# Mutating a minibinder against a treble-clef zinc-finger protein

How do you bind a surface where β-strands, polar loops and arginines surround a few greasy side chains? Every polar group you cover loses its water and needs a replacement partner. That is the problem posed by this site on the elongation factor G-binding protein C-terminal treble-clef zinc-finger domain-containing protein from Micrococcaceae.

Target sequence (possibly a single domain): MSAEALAGCFVNATRREAAGAVPPFPLAEYHWEAMEFLGWRDQRDRTRAYLVVEVDGVLRGAVLRATHTPGVHGVCALCRDVTELAGVRMFSARRAGDAGRSGNSVATLIHEDFHCNEYARRLPTPMVGALDPELFRPQRVEALQQRCIGFMRRIIG

Starting 66-residue minibinder: MSKEEIIRIIRGFFKKNGLKIEIDLEAQSLEQLEHLLKQIKELYEDFKKENPKIDPKKKIKITIEN

Backbone model:
Amino acid sequence: MSAEALAGCFVNATRREAAGAVPPFPLAEYHWEAMEFLGWRDQRDRTRAYLVVEVDGVLRGAVLRATHTPGVHGVCALCRDVTELAGVRMFSARRAGDAGRSGNSVATLIHEDFHCNEYARRLPTPMVGALDPELFRPQRVEALQQRCIGFMRRIIG
Amino acid sequence: MSKEEIIRIIRGFFKKNGLKIEIDLEAQSLEQLEHLLKQIKELYEDFKKENPKIDPKKKIKITIEN
């Protein structure tokens, strides 16, 4: 992924908003092979966030707005994990194009730290008699990717 | 406040403001419902601040999913 591709992928942003979507780390430092999506909070405005996912071979990004209410324990819509490592907070995205200009938005609950790639790969604490959690890891990772794509598609329309 | 009362308030808020919710409210804990209501109200107020040119007589079309 190049910086040019990242800056140009936002479907619900002005050029100014897209230019402000600067990841916290240099792009070369990300472990892309273990990432179904890239998400981060704006370094200066903590109510702003960004989510980027590849949809049908094309990079798509969305600018998100976080509520000010601190996250609490809950189910993340993307990874479906209830881990206590981070709270779940409501994020909204204005829909792309004419729908967004008419005020249409999509909102959901997401881990406020955007570490869902890691959470989908964590093994849950086993219960006596439960199925081996390692057998479900690839399924959880694939589901995370499909949910991120699904959320992006609802933004695009 | 009881869980039933909070669910009624959430559903009333959605109906009054034209919001669509696809979360199973009955499956949530009381704490989760209180938190959800607080976030929904904040999201709605933030949306109004960000979209002052939208006709206030039109219902806002925000879909909340989980």

All structures and binding changes here come from computational predictions, not measurements. Each design is built on, and compared with, the best so far, which I call the parent.

## The second helix and its surroundings

The first design combines E42A and D46L on the binder's second helix. Glu42 lies against the target's Thr67 and His68 and hydrogen bonds to His68 and Thr69, backbone included, while Asp46 grazes His68. When both mutations are introduced, the predicted complex is weaker. No reliable pose emerges. Removing carboxylates beside a polar loop probably leaves its donors unpartnered, though the two effects can't be separated.

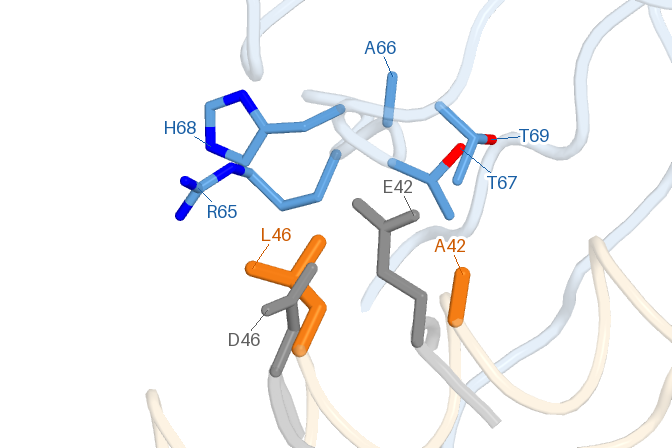
E42A and D46L near the target's Thr67, His68 and Thr69, with old side chains gray, new ones orange and target residues blue. Each close-up shows one of several predicted models, with close polar atoms joined by dashes; the description keeps to bonds found in a majority of the models.

Q39R replaces a helix glutamine that hydrogen bonds to the target's Thr67 and Met90 backbone and rests on Thr69 and Met90. The Q39R form is predicted to grip far less tightly, and its placement is uncertain. An amide both donates and accepts hydrogen bonds, so the longer, donor-only arginine may be a poor substitute.

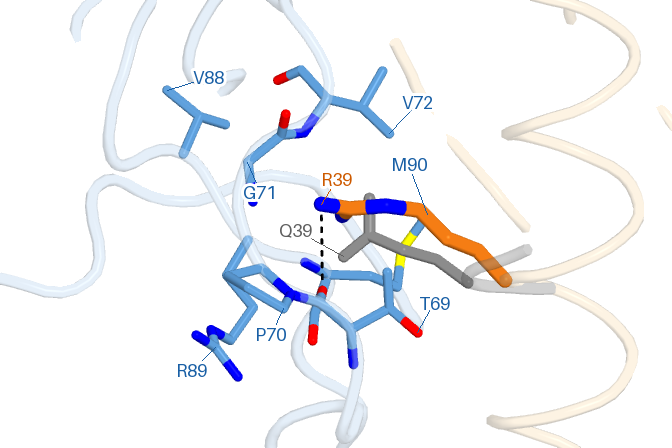
Q39R beside the target's Thr69, Val72, Arg89 and Met90.

Next, E42W is paired with I62V, changing the glutamate at the target's His68 loop and a binder strand residue that sits on the target's Ser105. Incorporating both is expected to reduce affinity sharply. There is no dependable pose to inspect. A bulky indole could crowd the loop, but the shortened strand residue may also contribute.

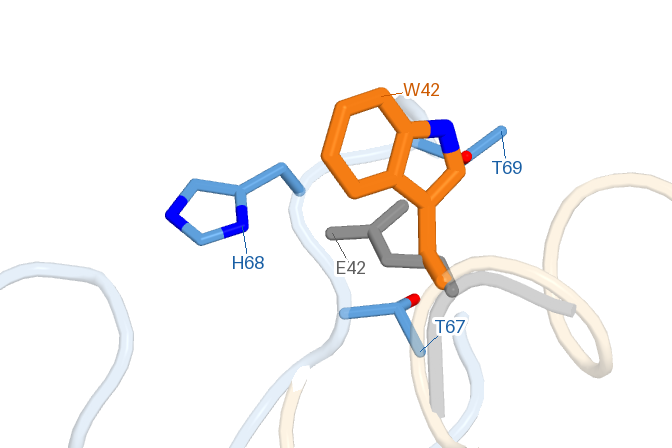
E42W, overlaid on the parent's pose, with target residues Thr67, His68 and Thr69.

N51Q lengthens a binder loop residue that hydrogen bonds to the target's Arg94. When it is introduced, the modelled complex is much weaker, with no trustworthy pose. The amide survives, so that contact alone hardly explains such a drop.

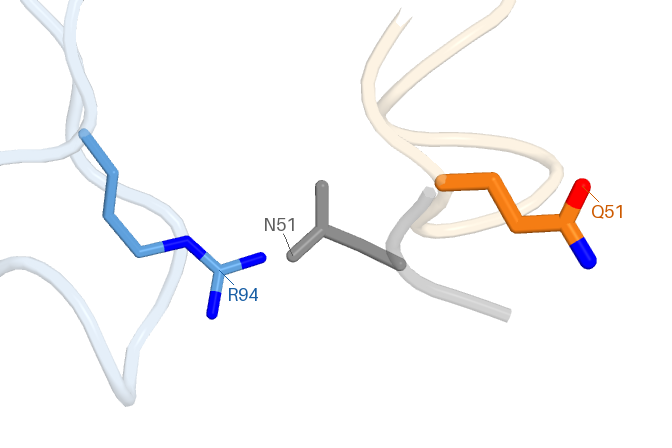
N51Q, overlaid on the parent's pose, with the target's Arg94.

L43Q alters a helix leucine that lightly touches the target's Thr67, Met90, Ser92 and Ala107. This form is predicted to hold the target far less tightly and cannot be placed with confidence. Perhaps the position is too enclosed to satisfy an amide.

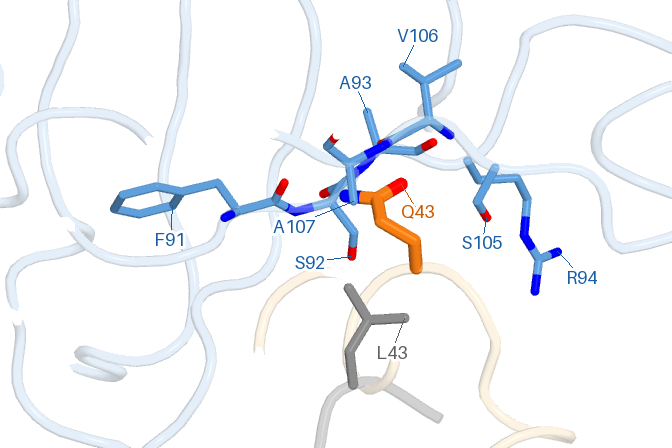
L43Q, overlaid on the parent's pose, near the target's Ser92 and Ala107.

I62Q changes only the binder isoleucine resting on the target's Ser105. It is expected to cut affinity severely. The pose is again unresolved, but a branched hydrophobic residue suits a β-strand, and glutamine may support that structure less well.

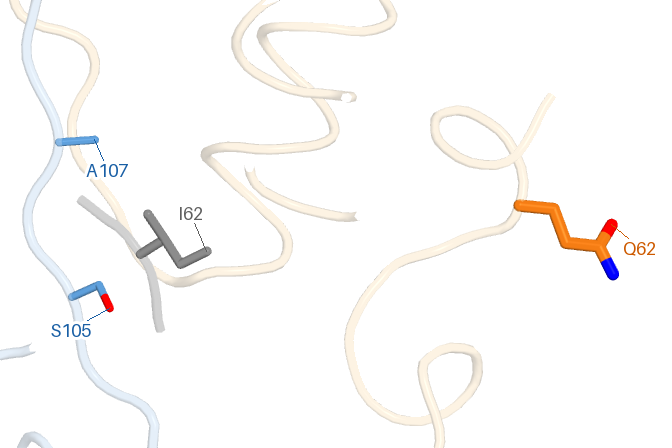
I62Q, overlaid on the parent's pose, with the target's Ser105 and Ala107.

L36P affects a helix leucine that just brushes the target's Met90. With it, the computed complex is far weaker and has no settled geometry. Proline lacks the backbone NH a helix needs, so distortion of the binder is a likelier cause than the lost contact.

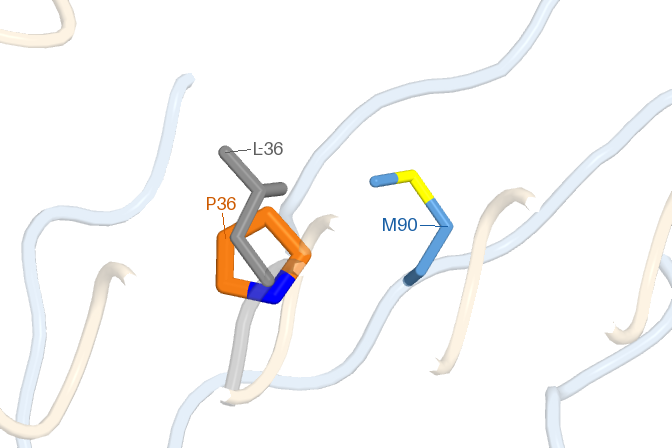
L36P beside the target's Met90.

## The strand pairing

T63L sits in the binder's strand, where Thr63 pairs backbone to backbone with the target's Ser105 and Ala107. The T63L form is predicted to grip more tightly and becomes the parent. Leu63 keeps the Ala107 pairing, adds a backbone hydrogen bond to Thr108, and packs against the target's Val106 and Arg154. Neighbouring contacts rearrange, with the binder's Lys59 engaging the target's Ser102 to Asn104. The gain plausibly comes from covering nonpolar surface, which includes the stem of an arginine.

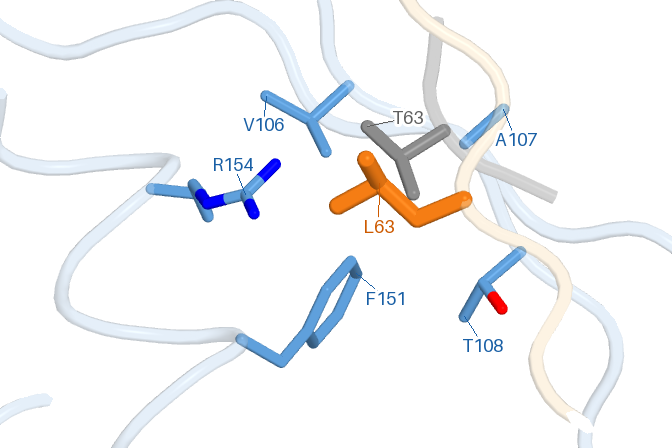
T63L near the target's Val106, Ala107, Thr108 and Arg154, with the earlier binder overlaid on the variant's pose.

## The His68 loop and the flanking contacts

E42R reverses the charge of the binder glutamate that bonds to the backbone of the target's His68 and Thr69. Incorporating it is predicted to reduce affinity greatly, leaving no credible pose. Arginine cannot accept hydrogen bonds from backbone NH groups, which is probably the glutamate's job.

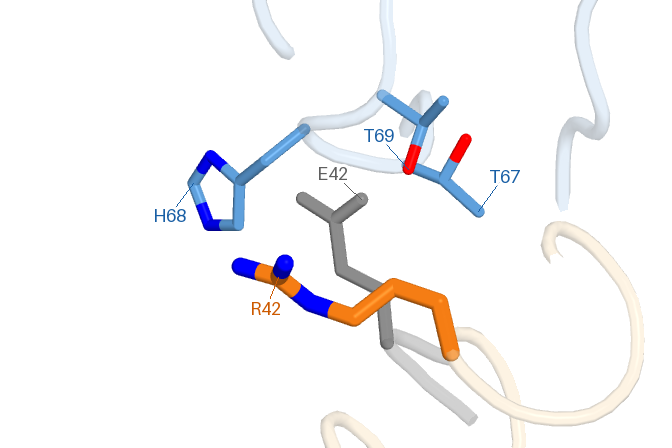
E42R with the target's Thr67, His68 and Thr69.

K38N and E50T come together on the helix, where Lys38 leans on the target's Thr69 and Glu50 forms a salt bridge with its Arg65. When both are introduced, the modelled complex is weaker. Asn38 only skims Thr69, and Thr50 finds no stable partner. Either loss could be responsible.

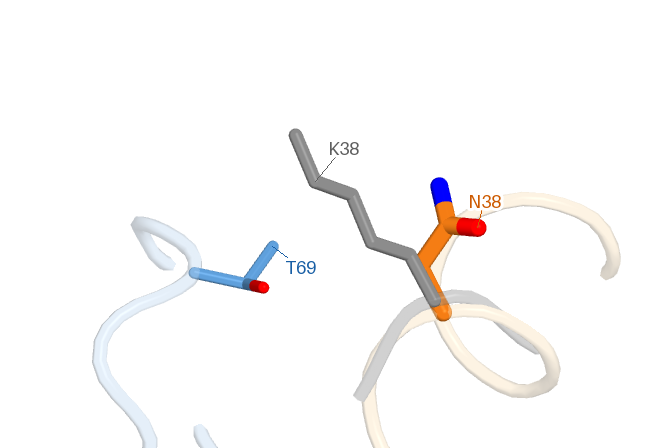
K38N next to the target's Thr69.

I40F is combined with K59M. The binder's Ile40 grazes the target's Met90, while its loop residue Lys59 bonds to the Ser102 and Ser105 backbone and covers Gly103 and Asn104. This form is expected to grip far less tightly, and its pose is unreliable. Phenylalanine might crowd the binder's helix, or the lysine's amine might be missed.

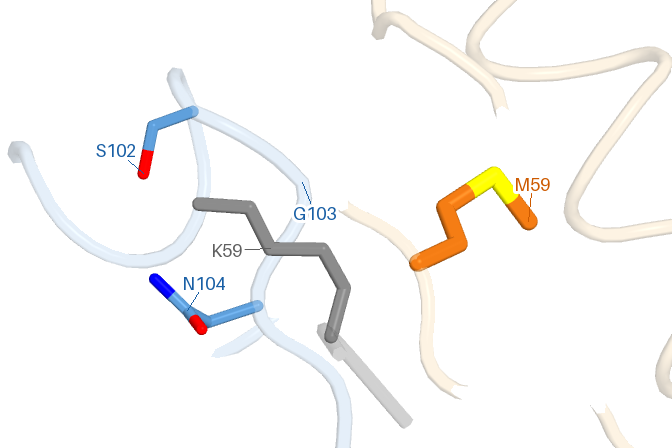
K59M, overlaid on the parent's pose, near the target's Ser102, Gly103 and Asn104.

E42D shortens the binder's glutamate at the target's His68 and Thr69 by one methylene. Incorporating it is predicted to boost affinity greatly, so it is carried forward. Asp42 keeps the hydrogen bonds and also packs on Thr69. The pose shifts: the binder's Asp46 now bonds to the target's His68 and its Glu22 pairs with Arg154, although Lys38 leaves Thr69. A shorter, less flexible carboxylate may hold the loop while letting the rest of the binder seat better.

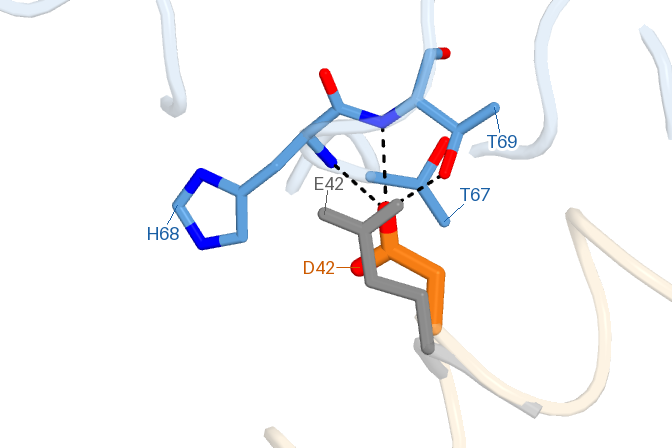
E42D with the target's Thr67, His68 and Thr69.

D42T swaps that aspartate, bonded to the target loop's backbone, for a neutral residue of similar size. With this mutation, the computed complex is much weaker. Thr42 still touches the loop and bonds to the Thr69 side chain, but the backbone hydrogen bonds vanish, and some strand pairing is lost as the pose moves. Small size is apparently not enough without the carboxylate.

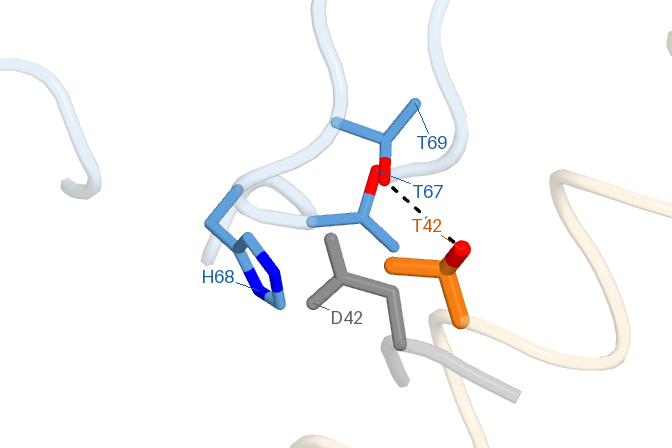
D42T with the target's Thr67, His68 and Thr69.

## The Arg154 patch and the loops around Val75

H35N and L63F arrive together. On the helix, His35 touches the target's Val72 and Val88 and bonds to the Val88 backbone; on the strand, Leu63 pairs with Ser105 and Ala107 and lies against Arg154. The double mutant is predicted to grip more tightly and becomes the parent.

Asn35 retains the Val72 contact and the Val88 backbone bond, while Phe63 covers Val106 and Arg154. In the shifted pose, the binder's Glu22 leaves Arg154 and joins Ile23 at the target's Arg80, and its Gln32 reaches Gly74. An aromatic face suits an arginine, but neither mutation can take sole credit.

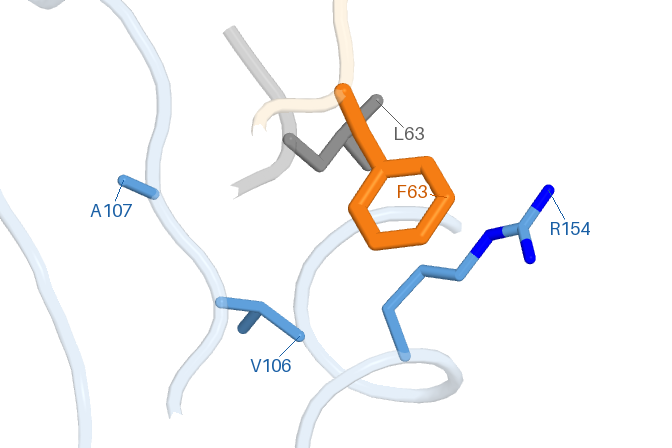
L63F near the target's Val106, Ala107 and Arg154, with the earlier binder overlaid on the variant's pose.

F63T restores the binder's original threonine in place of the ring lying on the target's Val106 and Arg154. It is expected to lower affinity sharply. Thr63 pairs with the Ser105 and Ala107 backbone, but the side-chain packing disappears, as do the newly gained Arg80 and Gly74 contacts. This supports a large hydrophobic residue here, without showing that phenylalanine beats leucine.

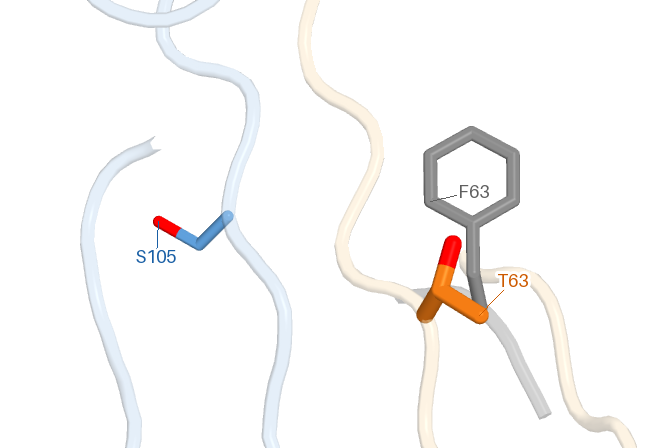
F63T near the target's Ser105, with the earlier binder overlaid on the variant's pose.

Q28K changes a binder loop residue in glancing contact with the target's Val75. When it is introduced, the predicted complex is weaker. Lys28 makes no lasting contact, and the binder's Glu22 and Ile23 leave the target's Arg80, though the helix gains contacts elsewhere. Added positive charge may be unwelcome on this arginine-rich target, but the contacts don't establish that.

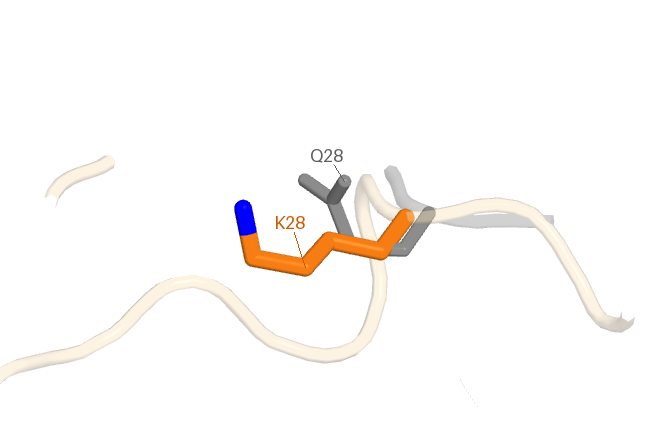
Q28K, with the earlier binder overlaid on the variant's pose and no target residue close enough to draw.

## What this target wants

The best design carries H35N, E42D and T63F. It has a confidently modelled interface and is predicted to bind far better than the start.

Its sequence: MSKEEIIRIIRGFFKKNGLKIEIDLEAQSLEQLENLLKQIKDLYEDFKKENPKIDPKKKIKIFIEN

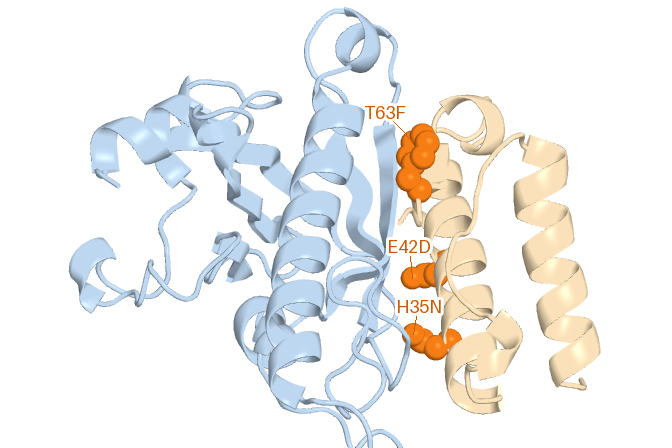
The final complex, with the target pale blue, the binder pale orange and the changed side chains as orange spheres.

The predictions favor a short carboxylate at binder position 42, facing the target's His68 and Thr69 backbone. They also favor a large hydrophobic residue at 63, covering the target's Val106 and Arg154 while the strand pairs with Ser105 and Ala107. Between these anchors, they favor keeping the binder's Gln39 amide at the target's Thr67 and Met90, and nonpolar Leu43 and Ile62 over Met90 and Ala107.

At the edges, the model prefers the binder's Asn51 and Gln28 to the replacements tried. The evidence for Asn35, Lys38, Ile40, Asp46, Glu50 and Lys59 is softer, since each changed only alongside another mutation. The predictions argue against arginine at 39 or 42, threonine at 42 or 63, glutamine at 43 or 62, and proline at helix position 36.